The target is TadA, a bacterial deaminase that converts adenosine to inosine at the wobble position of an arginine tRNA. The site considered here lies mainly on helices near the two ends of its chain, where small and hydrophobic side chains sit among charged ones.

Target sequence: MITEKDRKYLRKCVALAAAALEKGNSPFGSILVSKDGEVLFEDHNRDAGGDNTRHPEFEIAKWAIANLTEDERKESVVYTSGEHCSMCASAHGLAGLGRIVYATSSEQLQEWKEELGAERGMLKGLAVTEVLRDIQLDGPEPELAEAIKALHYEYHRGRTKL

The starting design was a 69-residue minibinder: QRHFNMSDEEFERLYRDLYARAHEAFGGSPNGPLSREEFRAFVRVFIRIYVRRGVSEADAIARLVRFLR

Every structure and every gain or loss in binding described here was computed, and none was checked by experiment. Each mutant was made from the best design so far and compared with it. The starting design could not be placed reliably on the target, so its residues had no known partners.

The first mutant changed binder asparagine 31 to aspartate, in a loop, and valine 45 to alanine, in helix 2. It came out behind in the prediction and had no dependable placement to explain why.

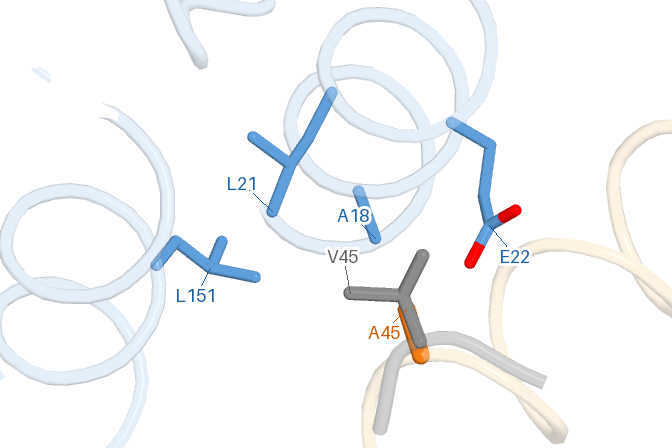
Valine 45 to alanine near target Ala18, Leu21, Glu22 and Leu151, with the old side chain gray, the new one orange and target residues blue. In every panel, a dashed line is a polar contact in that particular model; some don't hold up in repeat predictions, and the text doesn't count them.

Changing isoleucine 49 to methionine, in helix 2, and the terminal arginine 69 to phenylalanine left predicted binding about level. The binder's position remained uncertain.

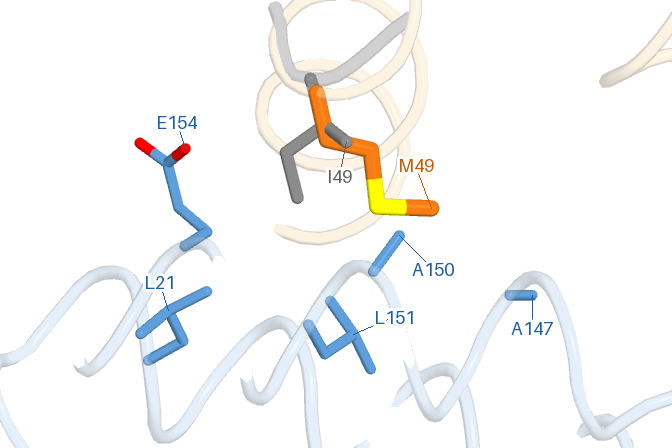
Isoleucine 49 to methionine near target Leu21, Ala147, Ala150, Leu151 and Glu154.

Asparagine 31 to lysine was paired with tyrosine 50 to asparagine, in helix 2. The pair was predicted to be tolerated, with no gain and no settled pose.

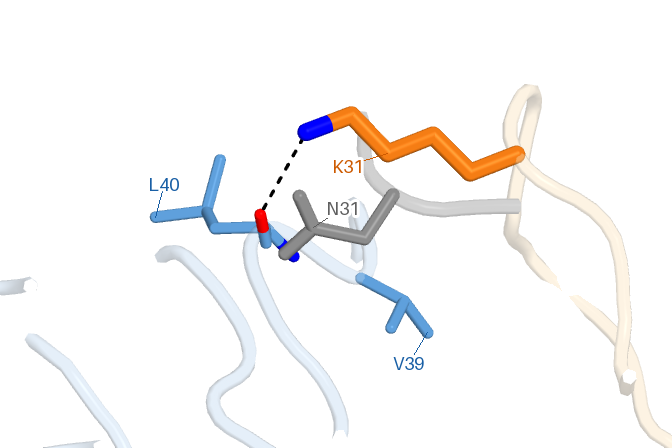
Asparagine 31 to lysine near target Val39 and Leu40, with the old binder overlaid on the new pose.

Next came isoleucine 49 to leucine with phenylalanine 67 to tyrosine, in helix 3. Both changes were conservative, yet the predicted effect was negative, with no reliable contacts to account for it.

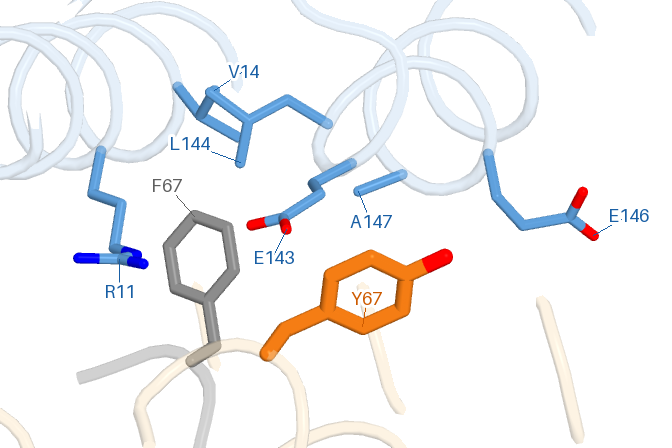
Phenylalanine 67 to tyrosine near target Arg11, Val14, Leu144 and Ala147.

Arginine 44 to asparagine and arginine 48 to lysine reduced the positive charge of helix 2. By the model, this mutant was about as likely to bind as the starting design, and it too lacked a clear placement.

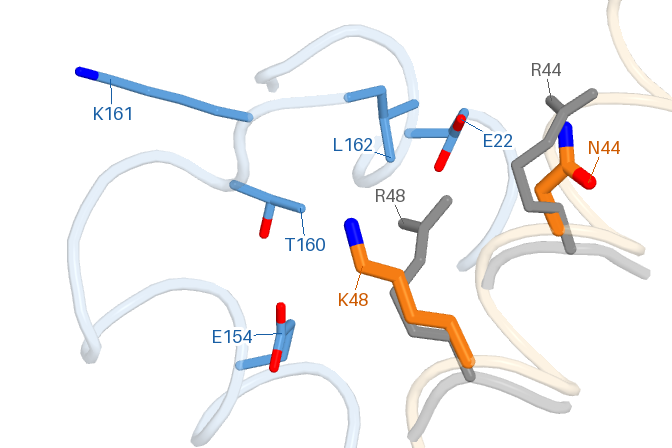
Arginine 44 to asparagine and arginine 48 to lysine near target Glu22, Glu154 and Lys161.

Asparagine 31 to aspartate returned, together with arginine 52 to methionine and arginine 53 to valine in helix 2. This more acidic mutant came out behind in the prediction, though without a trustworthy pose charge could not be blamed.

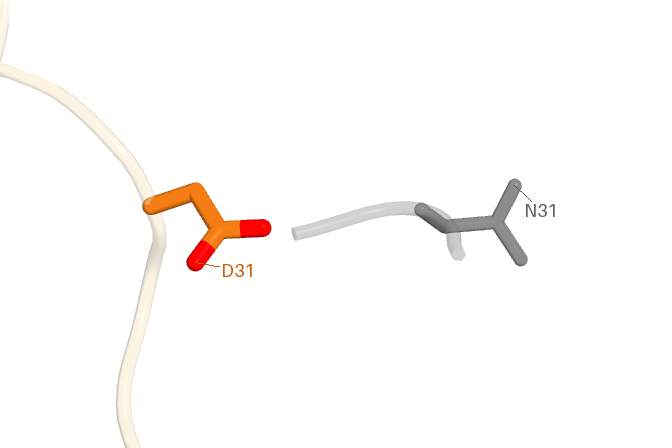
Asparagine 31 to aspartate, with the old binder overlaid on the new pose and no target residue in range.

Phenylalanine 26 to alanine, in helix 1, was combined with isoleucine 49 to glutamate. The combination was predicted to be damaging. Losing hydrophobic surface may have mattered, but the pose stayed unresolved.

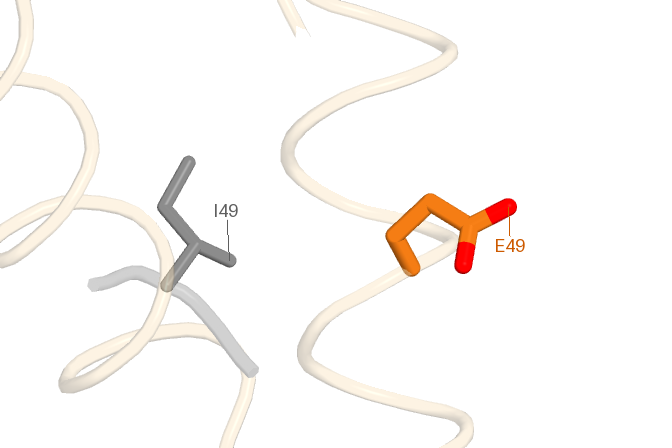
Isoleucine 49 to glutamate, with the old binder overlaid on the new pose and no target residue in range.

Another mutant changed proline 30 to tryptophan in the loop, valine 45 to proline and phenylalanine 67 to glutamate. It was less likely to bind, by the model, and could not be placed reliably. Proline lacks the backbone hydrogen-bond donor that a helix needs, so it may have disturbed helix 2.

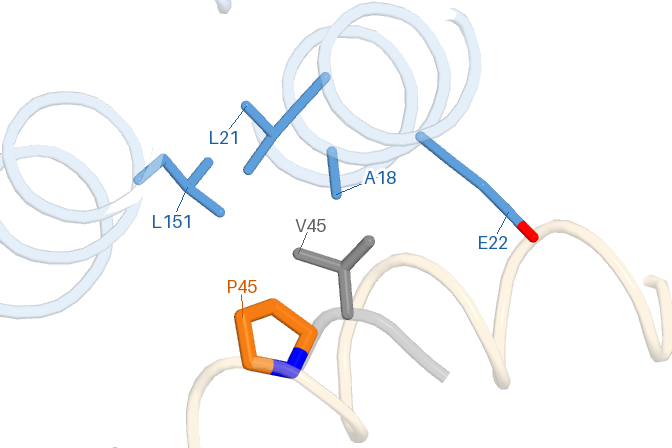
Valine 45 to proline near target Ala18, Leu21, Glu22 and Leu151.

With proline 30 to leucine, arginine 44 to leucine and isoleucine 49 to proline, the predicted effect was negative. Again no clear pose emerged, and a proline within helix 2 was one possible cause.

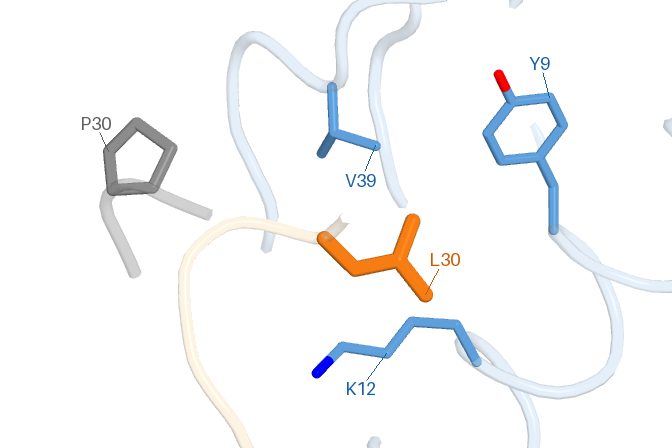
Proline 30 to leucine near target Tyr9, Lys12 and Val39, with the old binder overlaid on the new pose.

Glutamate 38 to lysine and alanine 41 to methionine altered the early part of helix 2. The predicted effect was neutral, and the starting design stayed in place. Contacts could be read, however: Lys38 lay against target Leu16 and Ala19 and formed a salt bridge with Glu42, while Met41 met target Ala19, Glu22 and Lys23. Plausible contacts did not guarantee a gain.

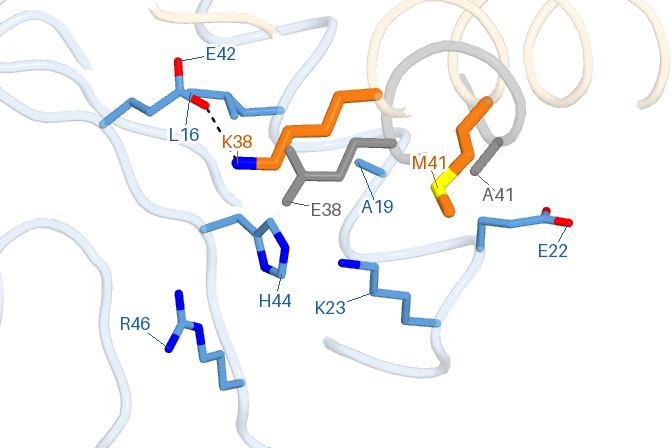
Glutamate 38 to lysine and alanine 41 to methionine near target Leu16, Ala19, Glu22, Lys23 and Glu42.

Serine 7 to threonine and glycine 32 to alanine, both in loops, came with valine 65 to isoleucine in helix 3. This mutant came out ahead in the prediction and became the best design so far. None of the new residues touched the target consistently, so the benefit may have been indirect, perhaps through a stiffer loop or a better-filled core.

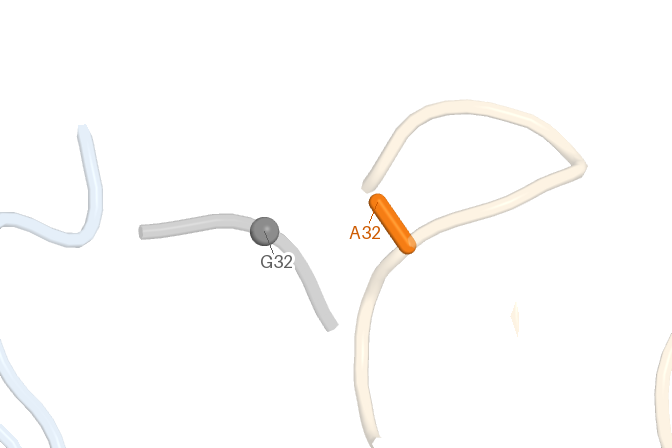
Glycine 32 to alanine, with the old binder overlaid on the new pose and no target residue in range.

On that background, leucine 34 to glutamine was paired with arginine 53 to isoleucine. Leu34, in the loop, had rested on target Ala15 and Leu16, and Arg53 on target Ala150. The mutant was less likely to bind, by the model. Neither replacement held a lasting contact, and polar glutamine probably suited the hydrophobic patch poorly.

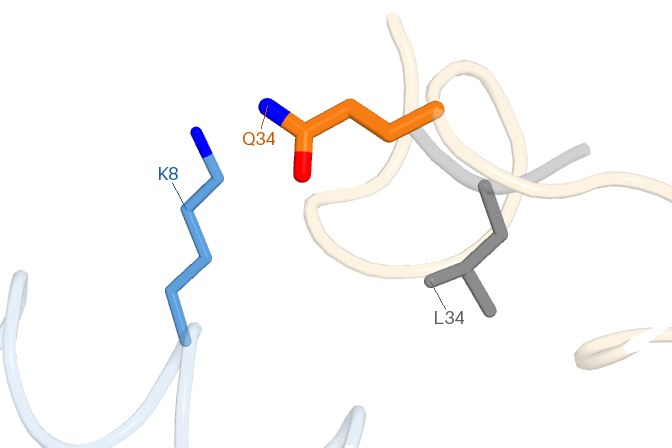
Leucine 34 to glutamine with target Lys8, the old binder overlaid on the new pose.

Leucine 34 to methionine changed the same anchor, while valine 45 to histidine replaced a residue lying against target Ala18 and Glu22. The pair was predicted to be severely damaging, and the binder lost its defined position. A bulky, polar ring may not have fitted against the target helix, although methionine could have shared the blame.

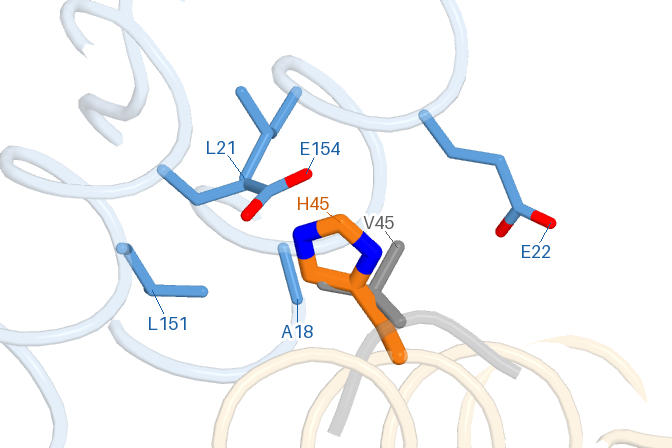
Valine 45 to histidine near target Ala18, Leu21, Glu22, Leu151 and Glu154.

Proline 33 to valine was tried with glutamate 38 to aspartate. The backbone of Pro33 had hydrogen-bonded to target Lys12, and Glu38 had touched target Ala19 while sitting near the like charge of Glu42. The predicted effect was strongly positive, and both changes were kept.

Asp38 retained target Ala19 and formed a salt bridge with Lys23. Val33 only grazed target Lys12, which now bonded to the backbones of binder Asn31 and Ala32. Binder Glu24 gained a salt bridge with target Lys8, while binder Phe46 left target Val14, Ala147 and Leu151. Lysine at position 38 had brought no gain in an earlier setting, so the advantage may have come from the shorter acid's new partner, the rearranged loop, or both.

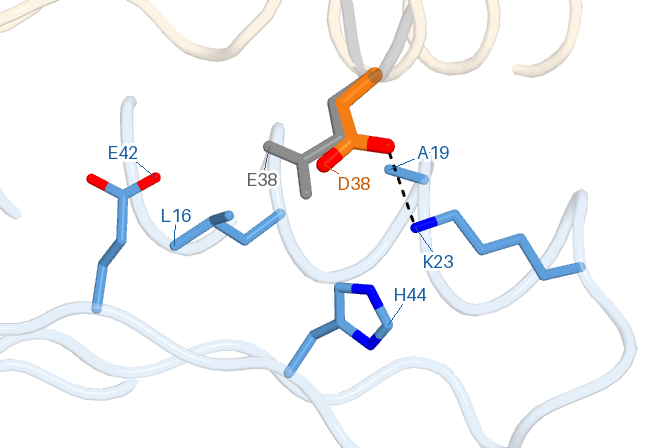
Glutamate 38 to aspartate near target Leu16, Ala19, Lys23, Glu42 and His44.

Arginine 52 to lysine came next, with phenylalanine 67 to leucine. Arg52 had formed a salt bridge with target Glu154 and lain against it and the like-charged Arg157. Phe67 had covered target Arg11, Val14 and Leu144, with a backbone hydrogen bond to Arg11. This mutant came out far behind in the prediction. Lys52 kept the salt bridge but lost the packing, and Leu67 only brushed target Arg11 and Leu144. Binder Phe46 now met target Val14, Ala18 and Ala147, apparently without making up for the lost surface.

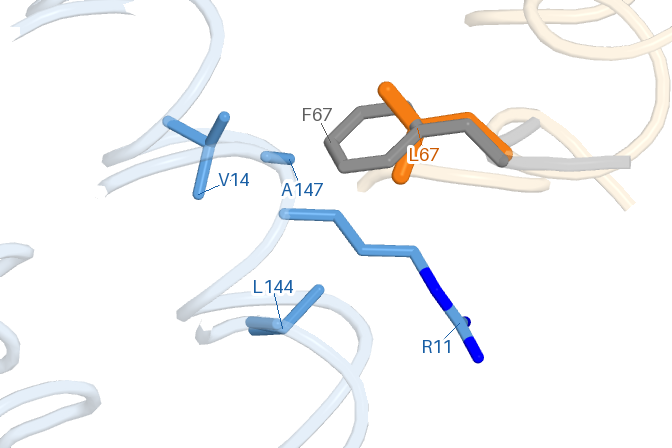
Phenylalanine 67 to leucine near target Arg11, Val14, Leu144 and Ala147.

Leucine 34 to arginine was combined with isoleucine 49 to leucine. Leu34 had nestled against target Lys12, Ala15 and Leu16, and Ile49 against target Ala150 and Glu154. By the model, binding became much less likely, and no dependable pose remained. Arginine would have put a positive charge on a hydrophobic patch beside target Lys12, but the altered branching at position 49 could also have mattered.

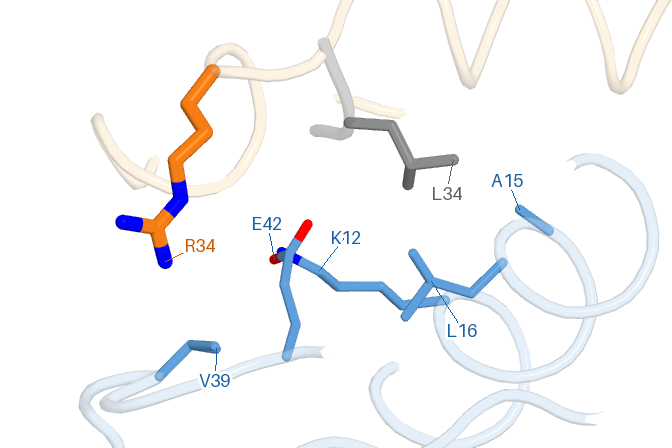
Leucine 34 to arginine near target Lys12, Ala15 and Leu16, with the mutant overlaid on the earlier pose.

Arginine 36 to serine, in helix 2, accompanied valine 45 to alanine. Arg36 had no regular partner, whereas Val45 had touched target Ala18, Leu21 and Glu22. The pair was predicted to be advantageous and was carried forward. Ser36 stayed clear of the target, Ala45 kept only target Ala18, and binder Arg44 came to rest on target Glu22. The smaller side chain may have let the helices settle together. Alanine 45 had also appeared in the first mutant, which fell behind, so any benefit probably depended on the surrounding sequence.

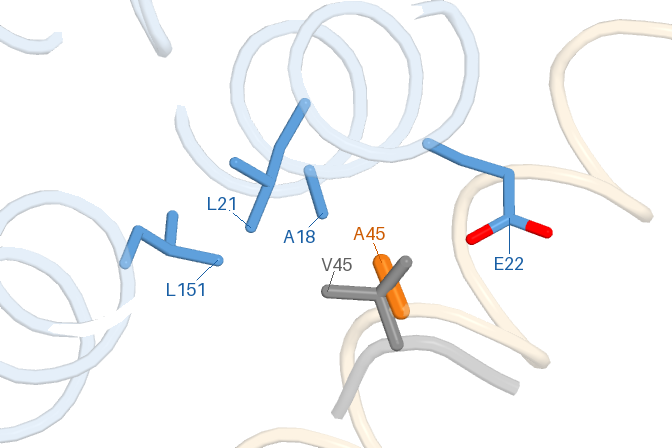
Valine 45 to alanine near target Ala18, Leu21, Glu22 and Leu151.

Glutamate 9 to alanine, in helix 1, was paired with asparagine 31 to serine. Binder Glu9 had no stable target contact, and Asn31 had bonded through its backbone to target Lys12. The predicted effect was strongly negative. Ser31 kept that bond and Ala9 stayed away from the target, so local contacts did not explain the drop. Elsewhere, the salt bridge from binder Glu24 to target Lys8 disappeared, which may have contributed.

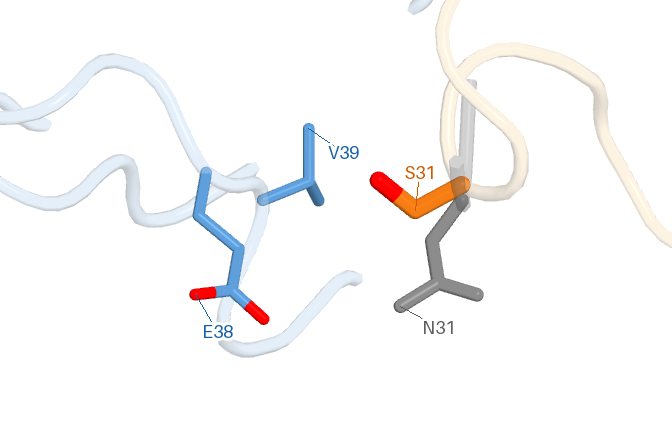
Asparagine 31 to serine near target Glu38 and Val39.

The best design overall therefore carried serine 7 to threonine, glycine 32 to alanine, proline 33 to valine, arginine 36 to serine, glutamate 38 to aspartate, valine 45 to alanine and valine 65 to isoleucine. It came out far ahead of the starting design in the prediction, with a confidently modelled interface.

Final sequence: QRHFNMTDEEFERLYRDLYARAHEAFGGSPNAVLSSEDFRAFVRAFIRIYVRRGVSEADAIARLIRFLR

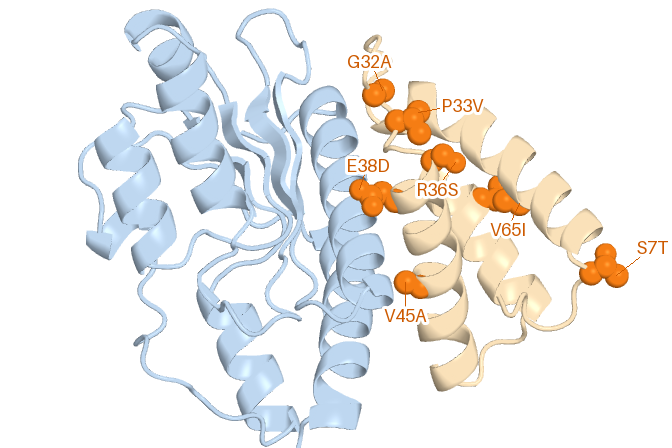
The whole final complex, with the target pale blue, the binder pale orange and side chains that differ from the start as orange spheres.

The predictions favored hydrophobic cover for the target's N-terminal helix: binder Phe26, Leu34 and Phe42 around target Ala15, Phe67 on target Arg11 and Val14, and small Ala41 and Ala45 over target Ala19 and Ala18. Binder Ile49 and Tyr50 extended the interface to the C-terminal helix, at target Ala150, Leu151 and Glu146.

Around this core, the favored design matched charges. Binder Glu24 and Asp38 paired with target Lys8 and Lys23, and binder Arg48, Arg52 and Arg53 with target Glu22, Glu154 and Glu146. The loop backbone at binder positions 31 and 32 held target Lys12.

Because changes always came in groups, the cautions remain inferences. The predictions argued against replacing binder Leu34 or shrinking Phe67, against histidine at position 45 or proline within helix 2, and against an acid at position 38 that sits near target Glu42 without a positive partner.